User: How can a nanobody grip a site made mostly of strands and loops, where greasy side chains lie among charged and polar ones? The target is a DUF4926 domain-containing protein from Williamsia sp. Leaf354.

Target: MRDRIAEHDTVRLTAGIEKLGIPAGSLAVVLAIYTSPREGYEVEVVDDTGETLFQGVVGRGDLEIVKRSSPNG

Starting nanobody: QVQLQESGGGLVAAGGSLRLSCAASGNIDDFVALGWYRQAPGKERELVASISRSGRTIYADSVKGRFTISRDNAKNTVYLAMASLKPEDTAVYYCAAADLSAPIIPFGDEDDYDYWGQGTQVTVSS

Predicted structure:
Amino acid sequence: MRDRIAEHDTVRLTAGIEKLGIPAGSLAVVLAIYTSPREGYEVEVVDDTGETLFQGVVGRGDLEIVKRSSPNG
Amino acid sequence: QVQLQESGGGLVAAGGSLRLSCAASGNIDDFVALGWYRQAPGKERELVASISRSGRTIYADSVKGRFTISRDNAKNTVYLAMASLKPEDTAVYYCAAADLSAPIIPFGDEDDYDYWGQGTQVTVSS
């Protein structure tokens, strides 16, 4: 079973987003989690300088947890 | 089907202010993003601003510091406050909304916005 993602976790976009030039394995931060009308994860991908490369909603299957923001999250 | 209706456009002198409103027939809490786009004569439609369900905003560089997007969920309305208007801001302004209908929804890509209003004209005279 995959672990539950929490807000402010650092995650990886496992397959990336080809149409937007976001490579597989790109790091992102979870900004919000939606459960209605269905599950969705608002994330932000930034470059090395902190510039936003992508902001949008992705699915749980697009993400892998890299670093939790909370010890019990 | 969700309907979006813009209002608040008009003629205004350069340096002036306007506030656009976009009323939704559905519950705007259900959208993951709401946005304003504009199209000037002879130009492609471009993002002006977007606001996510979590309140995160994106602004076009040309409007940063002058325009503010906001939302009022109780009124099912999204707003665009425009200040320090320039003749270059003259365009038809469109309200748009994205629901959670696709597996990936970028907030800056007009192709991923599902619902669009008819537009409201903003004309800035010099």

Model: It has to cover the greasy groups while giving buried polar atoms partners to replace water. Every structure and outcome discussed here is computed, not measured. Numbering is sequential along each chain, with no antibody scheme. Each variant is compared with the reference, the best design so far.

User: What does Ile105→Pro do in the nanobody's CDR3?

Model: Predicted binding is far weaker. Ile105 forms a backbone-to-backbone hydrogen bond with target Val57, whereas the variant has no reliable pose. Proline lacks an amide hydrogen and may disrupt this strand-like pairing.

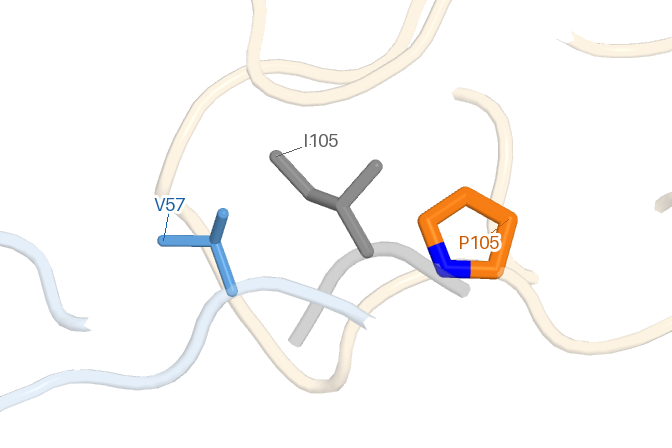
Ile105→Pro beside target Val57, with the old side chain gray, the new one orange and target residues blue. Throughout, dashed lines are the polar contacts of just the one model drawn; a bond that most other predictions lack is treated as absent in the text.

User: And Ile105→Glu?

Model: It also ranks far lower, with no dependable pose. Glutamate could still bond through its backbone to target Val57, so the side chain probably matters too, perhaps because isoleucine favors an extended shape.

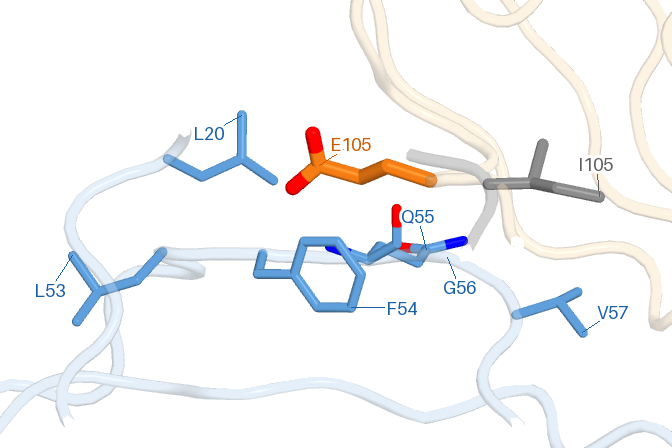
Ile105→Glu laid onto the reference pose, near target Leu20 and Leu53 through Val57.

User: What about Arg53→Val in CDR2?

Model: The variant ranks lower. Arg53 lies against target Tyr34 and hydrogen-bonds to the backbone of Ser36. Valine's side chain cannot make that bond, though the variant's pose is too uncertain to show what remains.

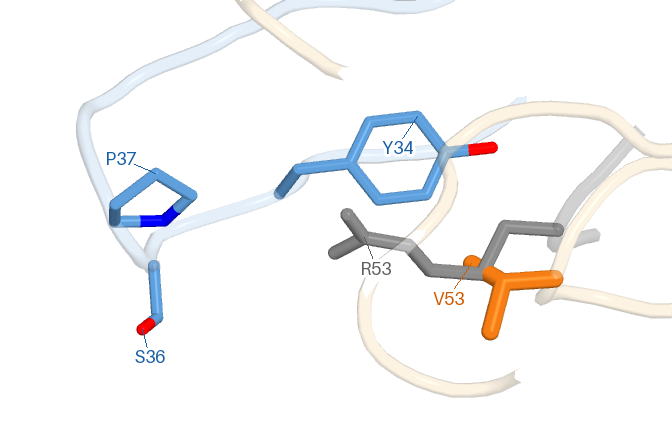
Arg53→Val near target Tyr34, Ser36 and Pro37.

User: Suppose CDR2 takes Arg56→Ser and Ile58→Asn together.

Model: Predicted binding is about the same. Position 56 trades contact with target Leu31 and a salt bridge to Glu44 for a hydrogen bond to Gln55. Ile58 rests against that glutamine, while Asn58 only grazes it and Thr52. Gains and losses may cancel, and the starting design remains the reference.

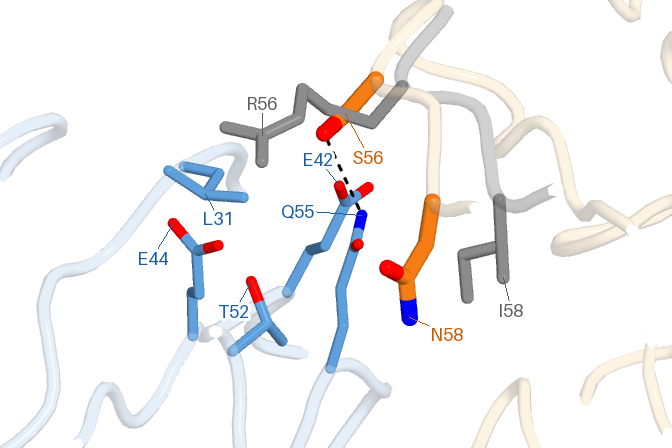
Arg56→Ser and Ile58→Asn near target Leu31, Glu42, Glu44, Thr52 and Gln55.

User: How do Leu34→Met in CDR1 and Gly108→Arg in CDR3 fare?

Model: The pair ranks higher and becomes the reference. Neither position touches the target consistently in this comparison, although nanobody Ile104 gains contact with target Phe54. The effect may be indirect, and neither change can take sole credit.

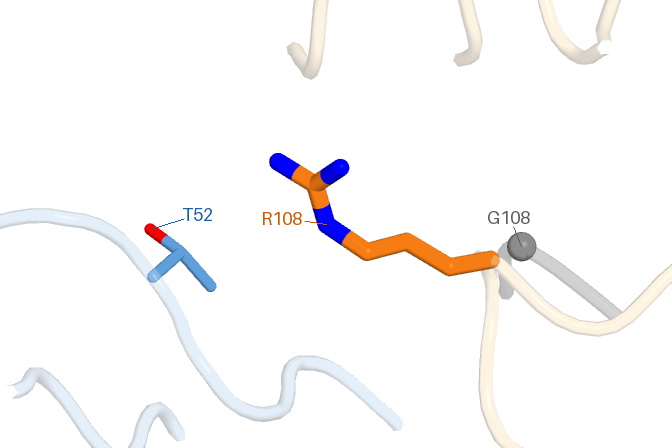
Gly108→Arg near target Thr52.

User: What happens with Ala102→Trp in CDR3?

Model: Predicted binding is weaker. Both residues hydrogen-bond through their backbone to target Arg38, and the large ring adds no contact. The contacts leave the decline unexplained.

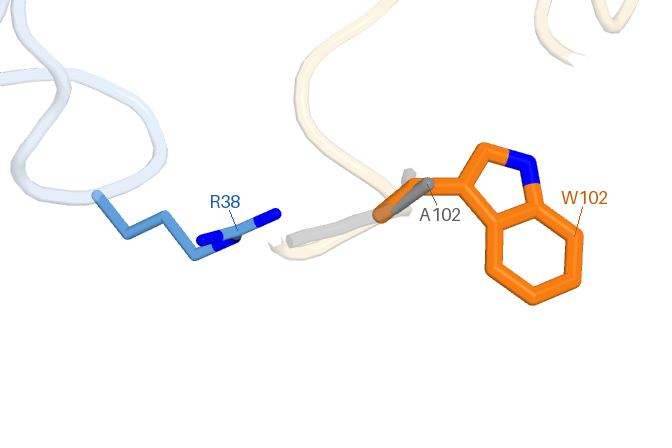
Ala102→Trp beside target Arg38.

User: And Arg56→Gln?

Model: Predicted binding is stronger, so Gln56 joins the reference. It keeps the contact with target Leu31 and gives up the salt bridge to Glu44. A neutral side chain may sit more comfortably beside leucine, and exposed salt bridges often contribute little.

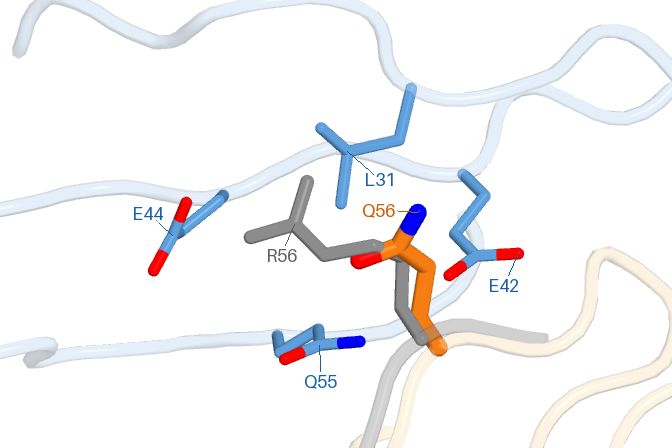
Arg56→Gln near target Leu31, Glu42, Glu44 and Gln55.

User: What does Pro106→Asp do in CDR3?

Model: It ranks far higher and is carried forward. Proline touches target Leu20 and Phe54, while aspartate keeps only Phe54, and nanobody Ile104 loses target Ile17. These losses do not explain the gain. Possibly, removing proline's ring lets the loop settle better along the target strand.

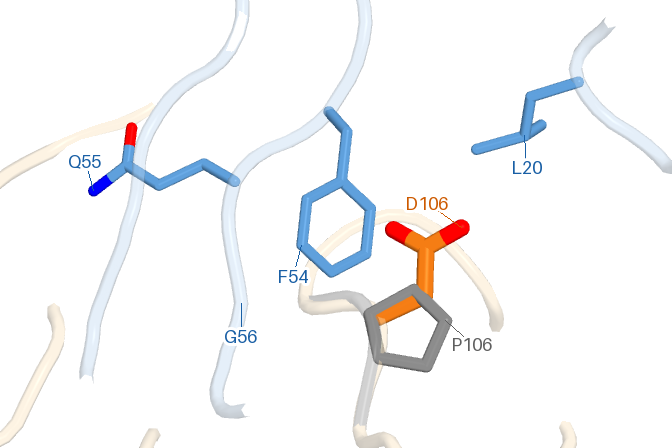
Pro106→Asp near target Leu20, Phe54, Gln55 and Gly56.

User: What about Arg53→Val with Phe107→Leu in CDR3?

Model: This variant ranks lower. Val53 still touches target Tyr34 but loses the bond to Ser36. Phe107 spreads across target Glu42, Gln55, Gly56 and Val57, whereas leucine retains only Gly56 and the backbone bond to Gln55. The ring seems the better cover, but Arg53→Val is unfavorable alone, so leucine's share is uncertain.

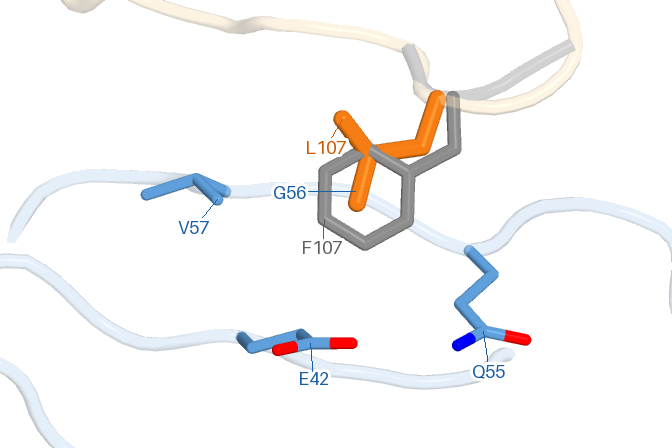
Phe107→Leu near target Glu42, Gln55, Gly56 and Val57.

User: Consider Asp106→Glu with Arg108→Lys.

Model: Together they weaken predicted binding. Glu106 keeps target Phe54, reaches Leu20 and adds a salt bridge to Lys19. In the current reference, Arg108 hydrogen-bonds to the backbone of target Thr52 and Leu53, and lysine keeps only Thr52. Either change could be responsible, and the new salt bridge does not secure a gain.

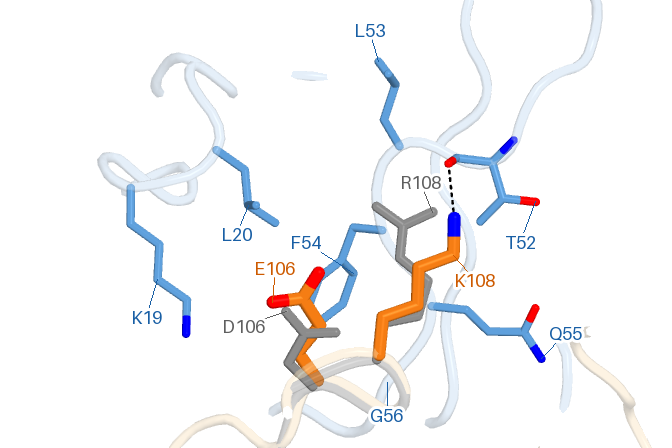
Asp106→Glu and Arg108→Lys near target Lys19, Leu20 and Thr52 through Gly56.

User: And Val32→Ala in CDR1?

Model: The ranking is essentially unchanged, and the reference stays. Valine nestles against target Tyr34 and Val57, which alanine only brushes. Nanobody Leu100 picks up Tyr34 and Ile105 leans on Val57, perhaps compensating. Nanobody Ser54 loses its backbone bond to Tyr34 without evident cost.

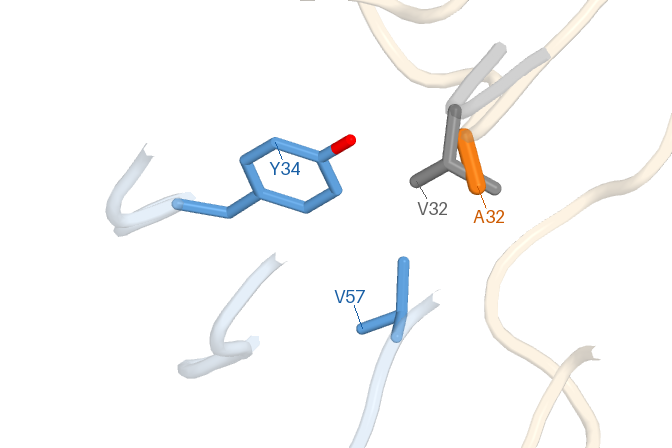
Val32→Ala beside target Tyr34 and Val57.

User: How does Arg53→Val do alongside Ile104→Val in CDR3?

Model: Predicted binding comes out weaker. Val104 preserves isoleucine's contacts with target Phe54 and Val58, while Val53 keeps Tyr34 but again lacks the bond to Ser36. Every variant with Val53 ranks lower, making it the likelier cause.

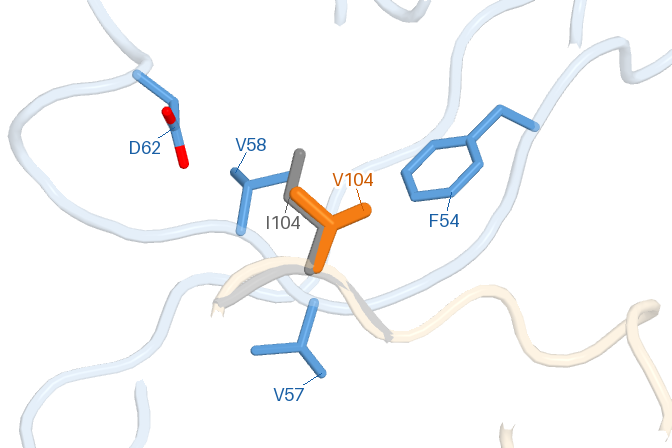
Ile104→Val near target Phe54, Val57, Val58 and Asp62.

User: What about Arg108→Met?

Model: It ranks about level and is not kept. Methionine gives up the hydrogen bonds to the backbone of target Thr52 and Leu53 and merely skims that stretch. Those bonds appear dispensable, although a new salt bridge between nanobody Lys64 and target Glu51 may offset their loss.

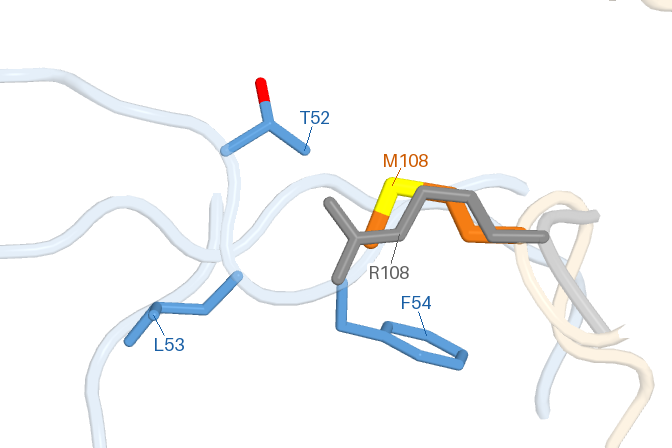
Arg108→Met near target Thr52, Leu53 and Phe54.

User: Suppose Val32→Ile comes with Ser52→Asn in CDR2.

Model: Predicted binding is much weaker. Ile32 still meets target Tyr34 and Val57, and Asn52 still hydrogen-bonds to Glu42. Nanobody Ser54 loses its backbone bond to Tyr34, but that loss is tolerated with Ala32. Both replacements are larger, so crowding is plausible, though neither is isolated.

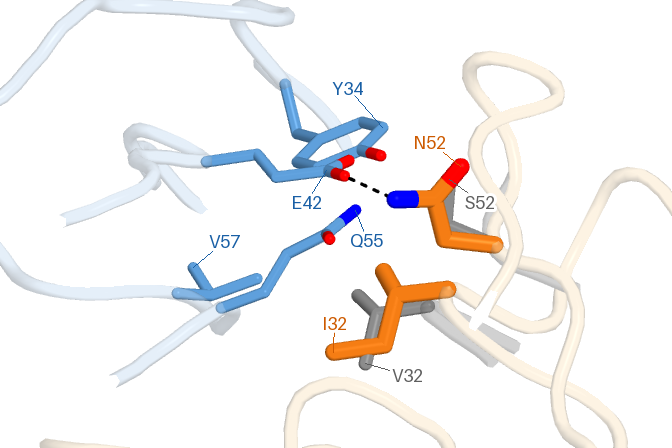
Val32→Ile and Ser52→Asn near target Tyr34, Glu42, Gln55 and Val57.

User: And Gln56→Phe?

Model: Predicted binding hardly moves, so glutamine stays. The ring likewise lies against target Leu31, while the side chain of nanobody Ser54 switches its hydrogen bond from Glu42 to Tyr34. Position 56 seems to accept quite different neutral residues that reach Leu31.

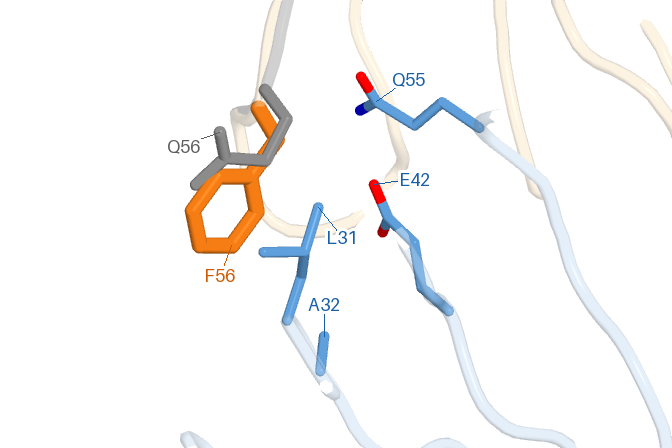
Gln56→Phe near target Leu31, Ala32, Glu42 and Gln55.

User: What do Ile105→Arg and Phe107→Arg do together?

Model: They rank far lower. The backbone bonds to target Val57 and Gln55 survive, and Arg107 adds a hydrogen bond to Gln55, but it loses the ring's contact with Glu42 and Val57. Backbone pairing alone appears insufficient. Charge may suit this patch poorly, though the effects cannot be separated.

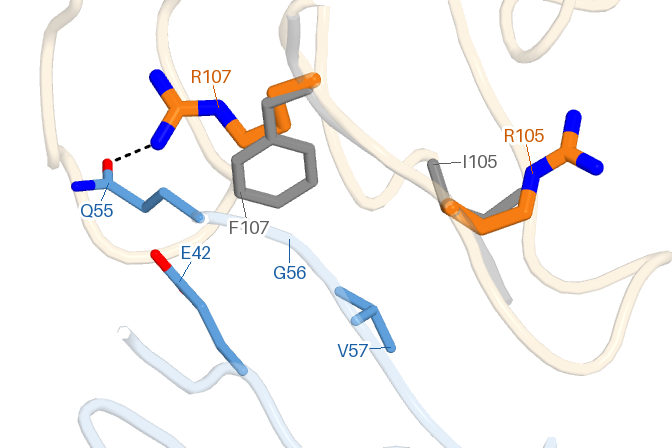
Ile105→Arg and Phe107→Arg near target Glu42, Gln55, Gly56 and Val57.

User: Which design is best overall?

Model: The one carrying Leu34→Met, Arg56→Gln, Pro106→Asp and Gly108→Arg. It ranks far higher than the start, and its interface is predicted with confidence.

Its sequence: QVQLQESGGGLVAAGGSLRLSCAASGNIDDFVAMGWYRQAPGKERELVASISRSGQTIYADSVKGRFTISRDNAKNTVYLAMASLKPEDTAVYYCAAADLSAPIIDFRDEDDYDYWGQGTQVTVSS

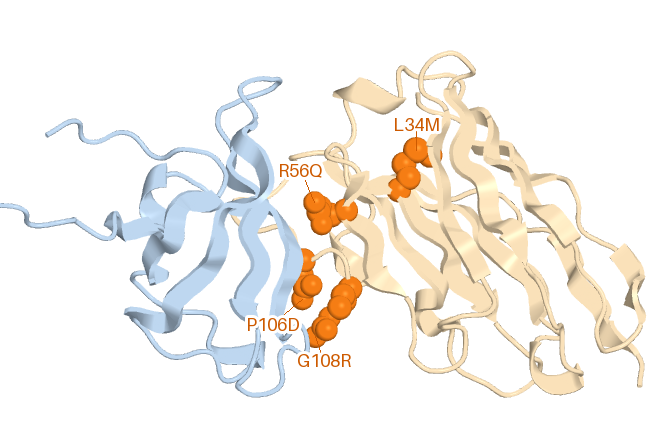
The final complex, with the target pale blue, the nanobody pale orange and the changed side chains as orange spheres.

User: What does this target want from a binder?

Model: The predictions favor a CDR3 that pairs with the target strand at Gln55 and Val57 through nanobody Phe107 and Ile105, both with hydrophobic side chains. Beside them, Ile104 covers target Phe54 and Val58, and aspartate is preferred to proline at 106. Nanobody Leu100 and a small residue at 102 hold the target loop at Arg38.

In CDR2, they favor Arg53 reaching target Tyr34 and Ser36, serines at 52 and 54 bonding to Glu42, and a neutral residue at 56 against Leu31. Position 32 accepts valine or alanine, and 108 arginine or methionine.

They disfavor proline or glutamate at 105, arginines at both 105 and 107, valine at 53, tryptophan at 102, and enlarging 32 and 52 together. An extra salt bridge is no guarantee of stronger predicted binding.